An alanine in one strand of bacterial serine acetyltransferase offers its bare backbone to a binding partner. The starting nanobody hydrogen-bonds to it through CDR3, while CDR2 lies against a nearby stretch of glycine-rich turns.

The target sequence is: MKLIDTINAYQAKDPSATSKLEVLLYPGLWATGYYRIAHFLYQNKLHFIARLISIWARFVTGIEIHPGAIIGERFVIDHGMGIVIGGTSIIGDDVLMYHNVTLGATKMNNDQRHPTIQSKVTIGAGALILGDIIVEEGATIAAGAIVLANVPQNKTVFGLYK

The starting nanobody is: QVQLQESGGGSVQAGGSLKLSCAASGRTSSPYVMGWFRQAPGQDREFVATIRWNGNTYYADSVKGRFTISRDNAKNTGYLQMNSLKPEDTAVYYCAAIDRVGGDLSSFRLYWGQGTQVTVSS

Predicted starting complex, target first:
């Protein structure tokens, strides 16, 4: 059921996805599949093998998702190459993320170091979202934006936002 | 430790030009991102321009066509060429840098300059 829901989400958000079979070729779908396995192992304290699976997934898809990240339902990755999702990232439901996006940290001294992306956020290609900040529901992060502060609900941000 | 040293600020008449420099010391390689923002008295800080390690640039609408951001990776220095200056450009201009730290692709450090005054007289 969750796989079908995700395939449907890809078709809804990508007009070029004309068949469900074609979506099965998408690197984003495979990267999140590997992530679900790695995350389960990580939650069960099998950190080495979880990290190994994440490294393999990065090798075959070009998409790096740390197994500690918490990712909700129907996460759609468009293109995907060059994505980096740090280990304390939280991603809600129905998020759309383009290629070359980084969810990164700016501090080395706490447990929650990476951004929280709430539901229905769209993140444009090449965006750099850094720190223990919240991108609230429905926000849009323009391509190439550098986000260093909390983003209010439904706001569109671009450039260097602090 | 990376430190940012700004230079090139000053006073000019409207229509004039200034070139700001931001030298990043304490590194053997250029920062991941270099950028500029400005703050006029009584105003919020305003984004001006950024340039990434690969040369990609982004500008605020208010400065497009008049300002050019560049970087010299060999000197670890960013530049902001400001042409056709207007009194509205009067502000303190701050350099910023974002650096990637360690071997982790998701860890960064932020650096801010102390600011340099730019004053444009009508």
């Amino acid at each position: 059921m969750k796989l079908i829901d995700t395939i449907n989400a890809y078709q809804a958000k990508d007009p070029s996805a004309t068949s469900k079979l074609e979506v099965l070729l998408y690197p984003g779908l495979w990267a999140t599949g590997y992530y679900r396995i790695a995350h389960f192992l990580y939650q069960n304290k099998l950190h080495f093998i979880a990290r190994l699976i994440s490294i393999w997934a990065r090798f075959v898809t070009g998409i790096e998702i740390h197994p500690g990240a918490i990712i909700g339902e129907r996460f759609v990755i468009d293109h995907g190459m060059g994505i980096v999702i740090g280990g304390t990232s939280i991603i809600g439901d129905d998020v759309l993320m383009y290629h070359n996006v980084t969810l990164g940290a700016t501090k080395m001294n706490n447990d929650q170091r990476h951004p929280t992306i709430q539901s229905k956020v769209t993140i444009g290609a090449g965006a750099l979202i850094l720190g223990d900040i919240i991108v609230e529901e429905g926000a849009t992060i323009a391509a190439g934006a550098i986000v260093l502060a909390n983003v209010p609900q439904n706001k569109t941000v671009f450039g260097l936002y602090k | 430790q990376v430190q940012l040293q700004e230079s090139g600020g000053g006073s000019v008449q409207a229509g004039g030009s200034l070139k700001l420099s931001c030298a990043a010391s304490g590194r053997t390689s250029s920062p991941y991102v270099m950028g500029w923002f400005r703050q006029a008295p009584g105003q919020d800080r305003e984004f001006v321009a950024t340039i990434r390690w690969n040369g990609n640039t982004y500008y605020a609408d208010s400065v497009k066509g008049r300002f050019t951001i560049s970087r010299d990776n060999a000197k670890n220095t960013g530049y902001l060429q400001m042409n056709s200056l207007k009194p509205e450009d009067t502000a303190v201009y701050y350099c910023a840098a974002i650096d990637r730290v360690g071997g982790d692709l998701s860890s960064f450090r932020l650096y801010w300059g102390q600011g340099t005054q730019v004053t444009v007289s009508s």

Residues are numbered sequentially along each chain, not by an antibody scheme, which makes that alanine the target's A105. Every structure and outcome here comes from computer prediction, with nothing measured in an assay. Each mutant is built on, and compared with, the best design so far, called the template. All mutations are in the nanobody.

## Mutant 1: Y58F, I98A, S107I, L110Q

In the starting template, Y58 of CDR2 rests against the target's G144. In CDR3, I98 meets the target's L128, L130 and I146, S107 grazes A105, M108 and R113, and L110 lies against T106 and L148.

The mutant is predicted to bind far worse, and it cannot be placed reliably on the target. Shortening I98 and making L110 polar may strip away hydrophobic contact, though no one mutation can be singled out.

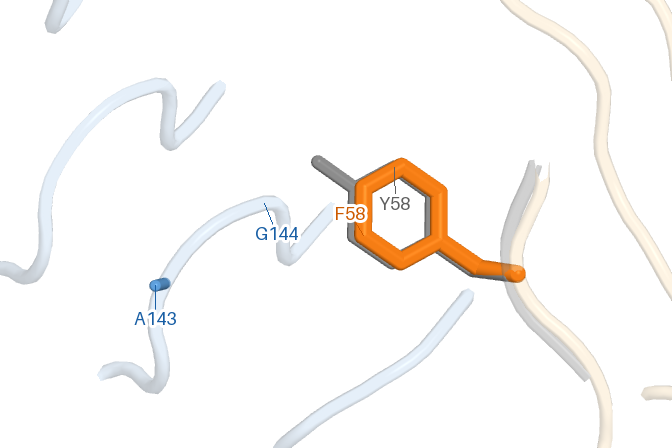
Y58F, laid onto the template's pose, near the target's A143 and G144, with the old side chain gray, the new one orange and target residues blue. Throughout, dashed lines are the polar contacts of just the one model drawn; some don't hold up in repeat predictions, and the text doesn't count them.

## Mutant 2: L105P

The nanobody's L105, in CDR3, leans on the target's V84.

With proline here, predicted affinity increases, and L105P joins the template. P105 touches the same valine, so the contacts do not explain the gain. Proline restricts backbone rotation and may help hold the neighbouring S106 in position.

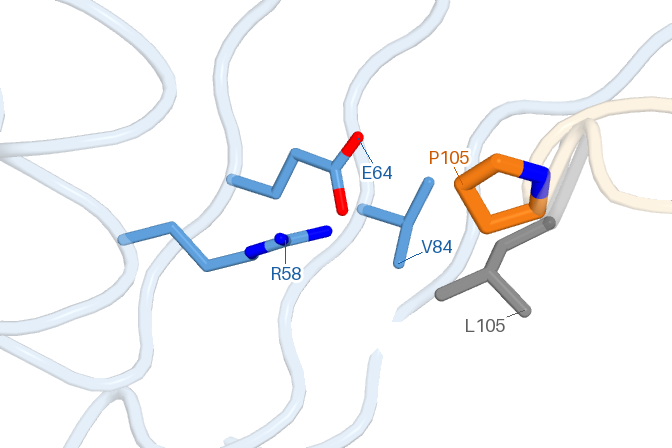
L105P with the target's R58, E64 and V84.

## Mutant 3: A96V, S106N, F108G, L110Y

All four positions lie in CDR3. A96 only brushes the target's L160, and L110 contacts T106 and L148. S106 and F108 both form backbone hydrogen bonds with the target's A105. S106 also bonds to H114, while the F108 ring covers T102, G104, L128 and L130.

This combination is expected to reduce affinity greatly, and no dependable binding pose emerges. Glycine at 108 removes a hydrophobic side chain and loosens a hydrogen-bonded backbone, a plausible cause, although the other mutations may contribute.

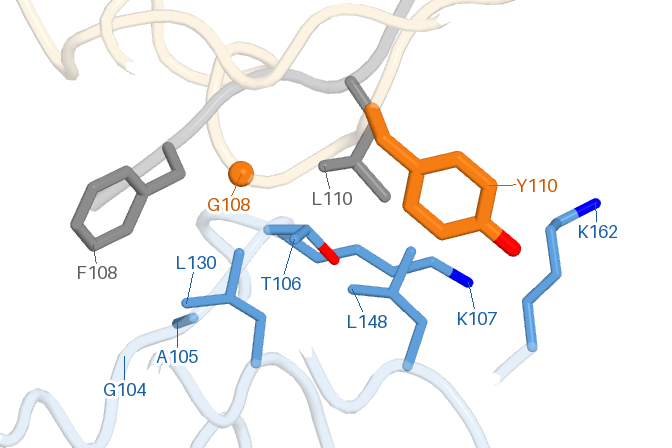
F108G and L110Y, laid onto the template's pose, among the target's G104, A105, T106, L130 and L148.

## Mutant 4: Y32F, R52K, S106F, L110V

Y32 of CDR1 sits against the target's L128, and R52 of CDR2 donates hydrogen bonds to the backbone of G126 and G144. In CDR3, S106 bonds to the target's A105 and H114, and L110 meets T106 and L148.

The result is expected to be a much weaker binder, with an uncertain position on the target. S106F looks the most drastic change, putting a large ring where a small hydroxyl group fits, but its effect is not isolated.

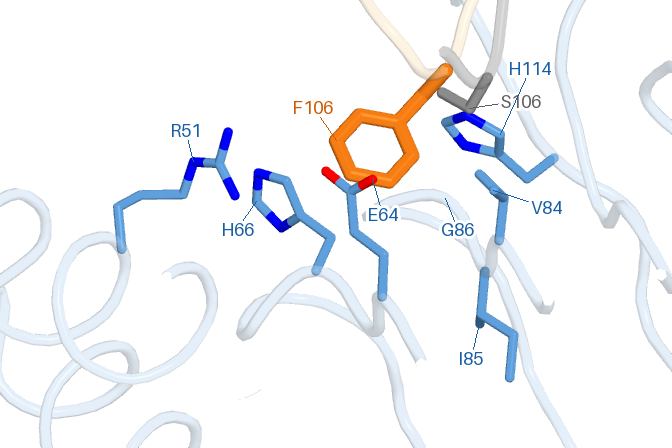
S106F amid the target's E64, H66, V84, G86 and H114.

## Mutant 5: F108Q

The ring of the nanobody's F108 spans the target's T102, G104, L128 and L130, and its backbone pairs with A105.

Predicted affinity decreases sharply, and the model finds no convincing complex. Glutamine could in principle make the same backbone bond, so the side chain is the likely problem. An amide facing leucines gives up water without finding good polar partners.

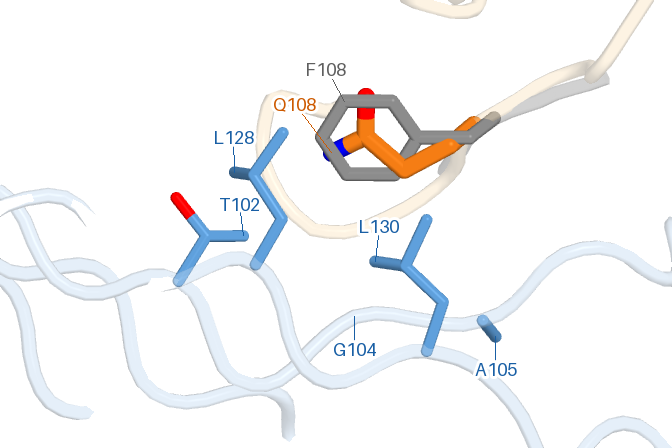
F108Q facing the target's T102, G104, A105, L128 and L130.

## Mutant 6: S106D

S106 links CDR3 to the target through hydrogen bonds with the A105 backbone and with H114.

The aspartate mutant is predicted to bind much worse, leaving no trustworthy pose to inspect. A carboxylate is bulkier than a hydroxyl, costly to bury and unable to donate a hydrogen bond. Serine probably suits this spot by being small, polar and neutral, which is also consistent with the mutants carrying asparagine or phenylalanine here.

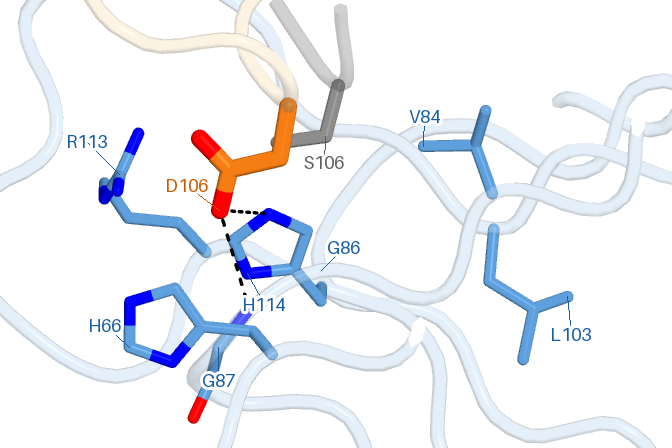
S106D near the target's H66, V84, G86, R113 and H114.

## Mutant 7: F108L

The template still has F108, with its backbone bonded to the target's A105 and its ring over T102, G104, L128 and L130.

Leucine is expected to enhance affinity, and F108L is carried forward. L108 keeps the backbone bond but loses the ring's close packing, and the interface shifts. The nanobody's F37 takes over from F47 against the target's L160, and Y58 reaches A143, while Y32 eases away from L128 and T50 from I146. A smaller side chain may let the nanobody settle differently. Together with F108Q, this suggests that position 108 needs to be nonpolar but need not be aromatic.

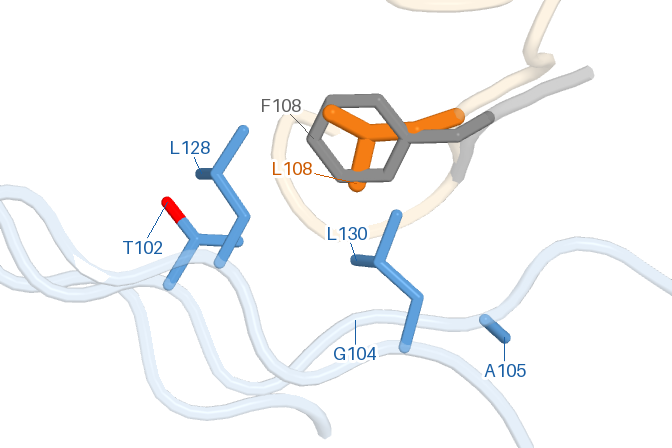
F108L beside the target's T102, G104, A105, L128 and L130.

## Mutant 8: Y32K

In the current template, Y32 of CDR1 makes only glancing contact with the target's T102 and L128.

Lysine brings a large decrease in predicted affinity, and the docking becomes unreliable. Such light contacts hardly account for this. The ring may support the nanobody's own loops, or a charge may be unwelcome beside the target's L128.

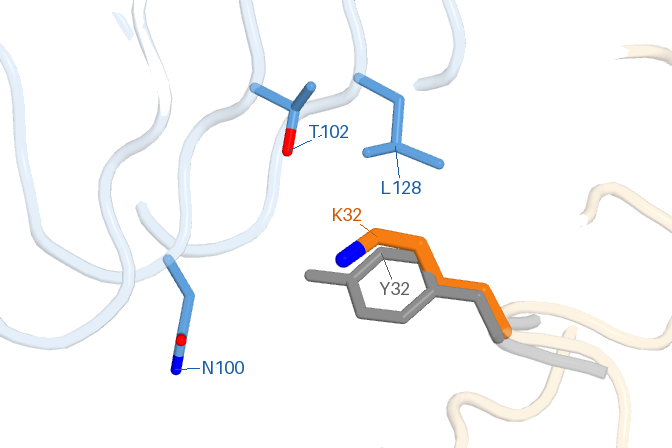
Y32K near the target's N100, T102 and L128.

## Mutant 9: R52H

R52 reaches from CDR2 to hydrogen-bond with the backbone of the target's G126.

This mutant is predicted to bind worse, so the template keeps arginine. H52 rests against G126 and bonds to the target's N100 instead. In this setting, the new bond apparently does not repay the loss of the one to the backbone.

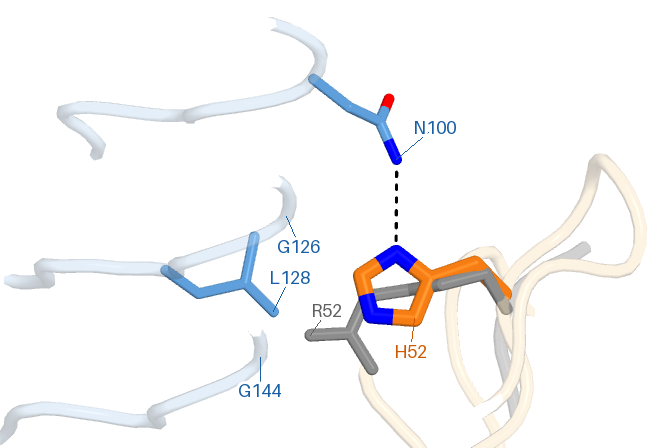
R52H with the target's N100, G126, L128 and G144.

## Mutant 10: R52H, N56E, Y58F, S107L

In CDR2, R52 bonds to the target's G126 backbone, N56 skims N100, and Y58 lies over A143 and G144. In CDR3, S107 lightly touches the target's A105 and R113.

The mutant is expected to be a much stronger binder, and all four mutations enter the template. H52 again bonds to the target's N100 and rests on G126, and E56 forms a hydrogen bond with H99. F58 spreads across A125, G126, A143 and G144, whose minimal side chains let a flat ring approach the backbone. L107 lies along the target's A105, T106, K107 and M108. Among unchanged nanobody residues, W53 gains a bond to N100 and L108 meets L130.

The credit belongs to the group. R52H alone lowers predicted affinity, so either its companions outweigh that cost or histidine fits better in their company.

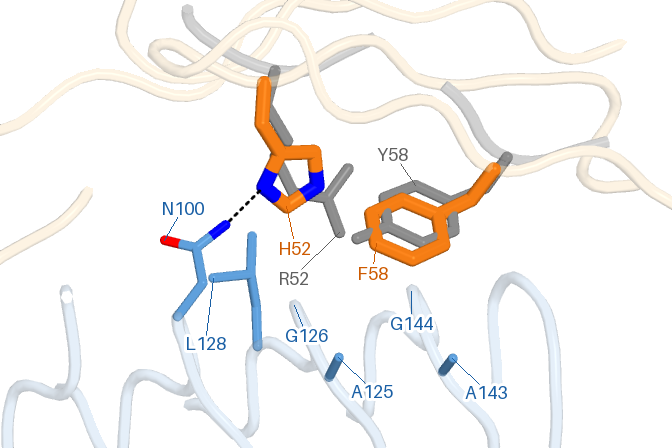
Y58F and R52H against the target's N100, A125, G126, A143 and G144.

## Mutant 11: V33M, W53H, N54Q, I98Y

V33 of CDR1 is at the fringe of the target's L128. In CDR2, W53 bonds to N100 and N54 just reaches it. I98 of CDR3 nestles against the target's L128 and I146.

These mutations are expected to reduce affinity substantially. M33, H53 and Q54 make no lasting contact with the target, and Y98 keeps L128 but loses I146. The nanobody's H52 also loses its bond to N100, although E56 gains one. Both the polar network and the hydrophobic contact are disturbed, and either could be responsible.

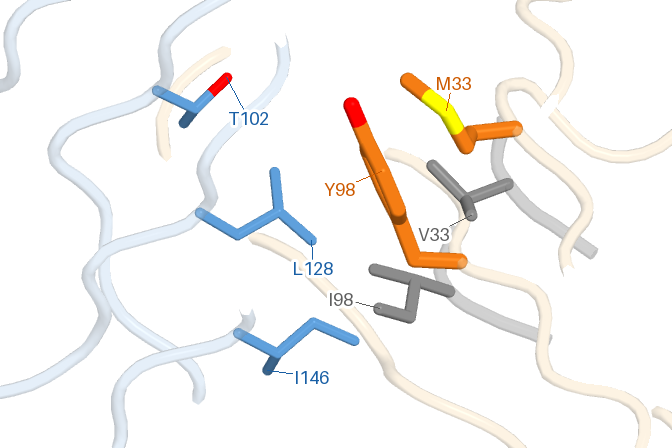
I98Y and V33M near the target's T102, L128 and I146.

## Mutant 12: H52R, W53G, F58Y, L107S

Three positions return to their starting residues, and W53 loses its side chain. In the template, H52 and W53 bond to the target's N100, with H52 also touching G126. F58 covers A125, G126, A143 and G144, and L107 runs along A105 to M108.

Predicted affinity decreases. R52 recovers its bond to the target's G126 backbone, Y58 covers the same surface as F58, S107 bonds to R113 and E56 bonds to N100, while G53 has no stable contact. Losing the H52 and W53 bonds to N100 may matter, but the mutations cannot be separated.

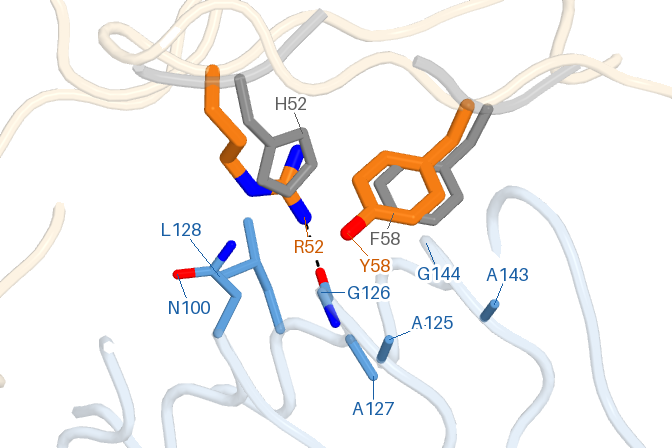
F58Y and H52R with the target's N100, A125, G126, A143 and G144.

## Mutant 13: L107V

The nanobody's L107 lies along the target's A105, T106, K107 and M108.

Valine leaves predicted affinity essentially unchanged, and leucine stays in the template. V107 retains contact with only A105 and M108, which suggests that leucine's extra reach adds little.

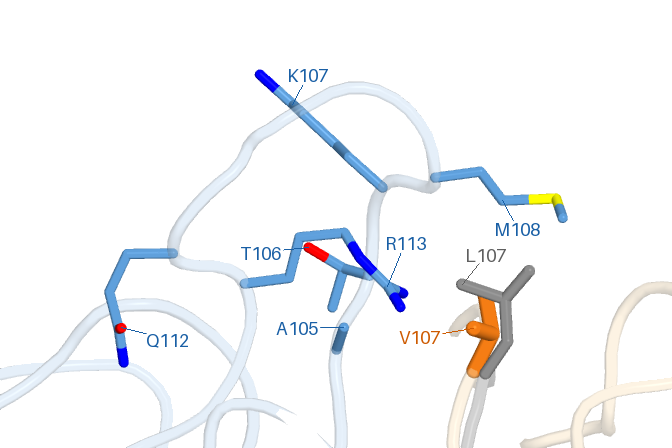
L107V beside the target's A105, T106, K107 and M108.

## Mutant 14: V33P

V33, in CDR1, has just a faint contact with the target's L128.

With proline, the nanobody is predicted to bind far worse. P33 has no persistent target contact, and the effects spread. The nanobody's H52 and W53 lose their bonds to N100, and I98 leaves I146, although H52 now bonds to the G126 backbone and N54 to N100. Proline lacks a backbone NH and may distort the support for CDR2 and CDR3. The V33M-containing mutant shows similar losses, which fits a structural role for valine.

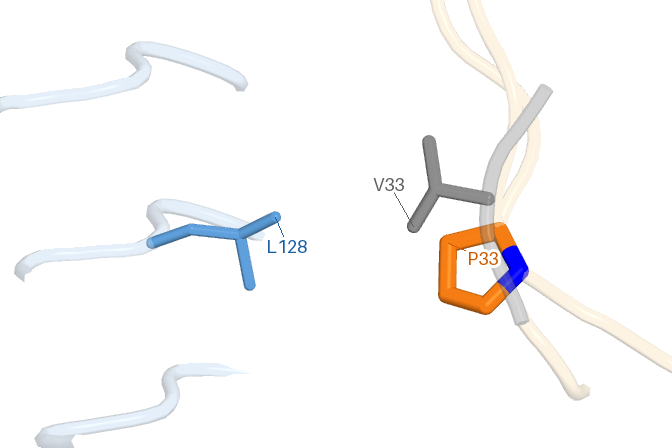
V33P near the target's L128.

## Mutant 15: L107R

This mutation puts a long, charged side chain in place of L107, which contacts the target's A105 through M108.

The mutant is predicted to bind about as well as the template, which is retained. R107 only grazes the target's A105 and M108. Since valine and arginine are both tolerated, this position probably has access to solvent, and leucine's packing is unlikely to be the main source of mutant 10's gain.

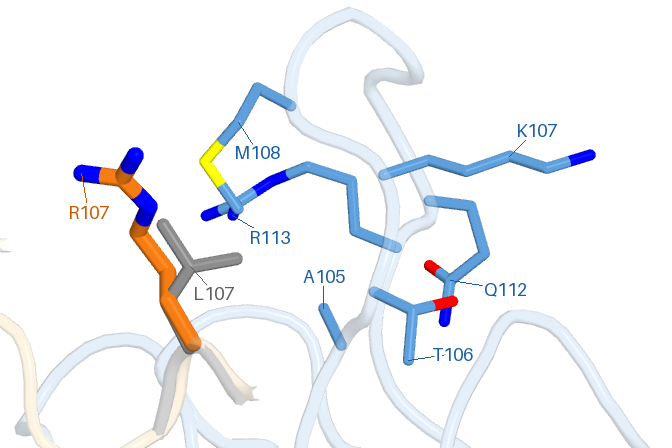
L107R beside the target's A105, M108, Q112 and R113.

## What the target wants

The best design is mutant 10, which carries R52H, N56E, Y58F, L105P, S107L and F108L. It is predicted to bind far better than the starting nanobody, and its interface is modelled with confidence.

Its sequence is: QVQLQESGGGSVQAGGSLKLSCAASGRTSSPYVMGWFRQAPGQDREFVATIHWNGETFYADSVKGRFTISRDNAKNTGYLQMNSLKPEDTAVYYCAAIDRVGGDPSLLRLYWGQGTQVTVSS

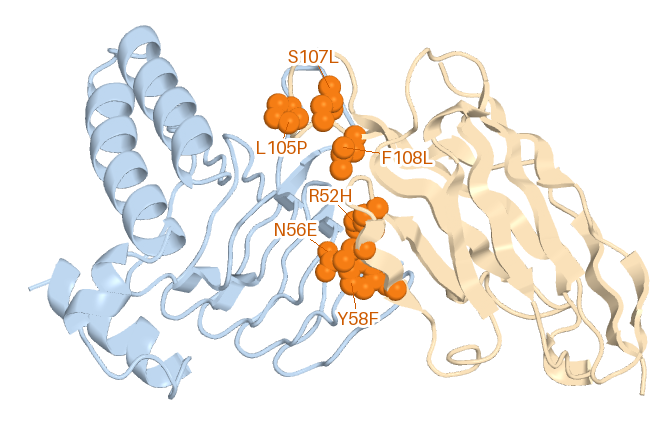
The final complex, with the target pale blue, the nanobody pale orange and the side chains that differ from the start shown as orange spheres.

The predictions favor a CDR3 that pairs its backbone with the target's A105 through positions 106 and 108. Position 106 suits a small, neutral serine that bonds to H114. Position 108 suits a nonpolar residue against T102 and L130, with leucine preferred to phenylalanine. Proline at 105 is favored beside the target's V84, whereas 107 accepts leucine, valine or arginine. The nanobody's I98 meets L128 and I146, and the framework aromatics F37, F47 and W112 cover G159 and L160.

At the other end of the site, the predictions favor hydrogen-bonding side chains used as a set: Y32, H52 and W53 around the target's N100, and E56 at H99. A flat ring at 58 lies over the target's alanine and glycine turns.

The changes to avoid, by these predictions, are aspartate at 106, a polar amide at 108, lysine at 32, proline at 33, and histidine at 52 without its accompanying mutations. Positions 32 and 33 deserve particular care, since a residue that scarcely touches the target can still be needed to keep the modelled interface together.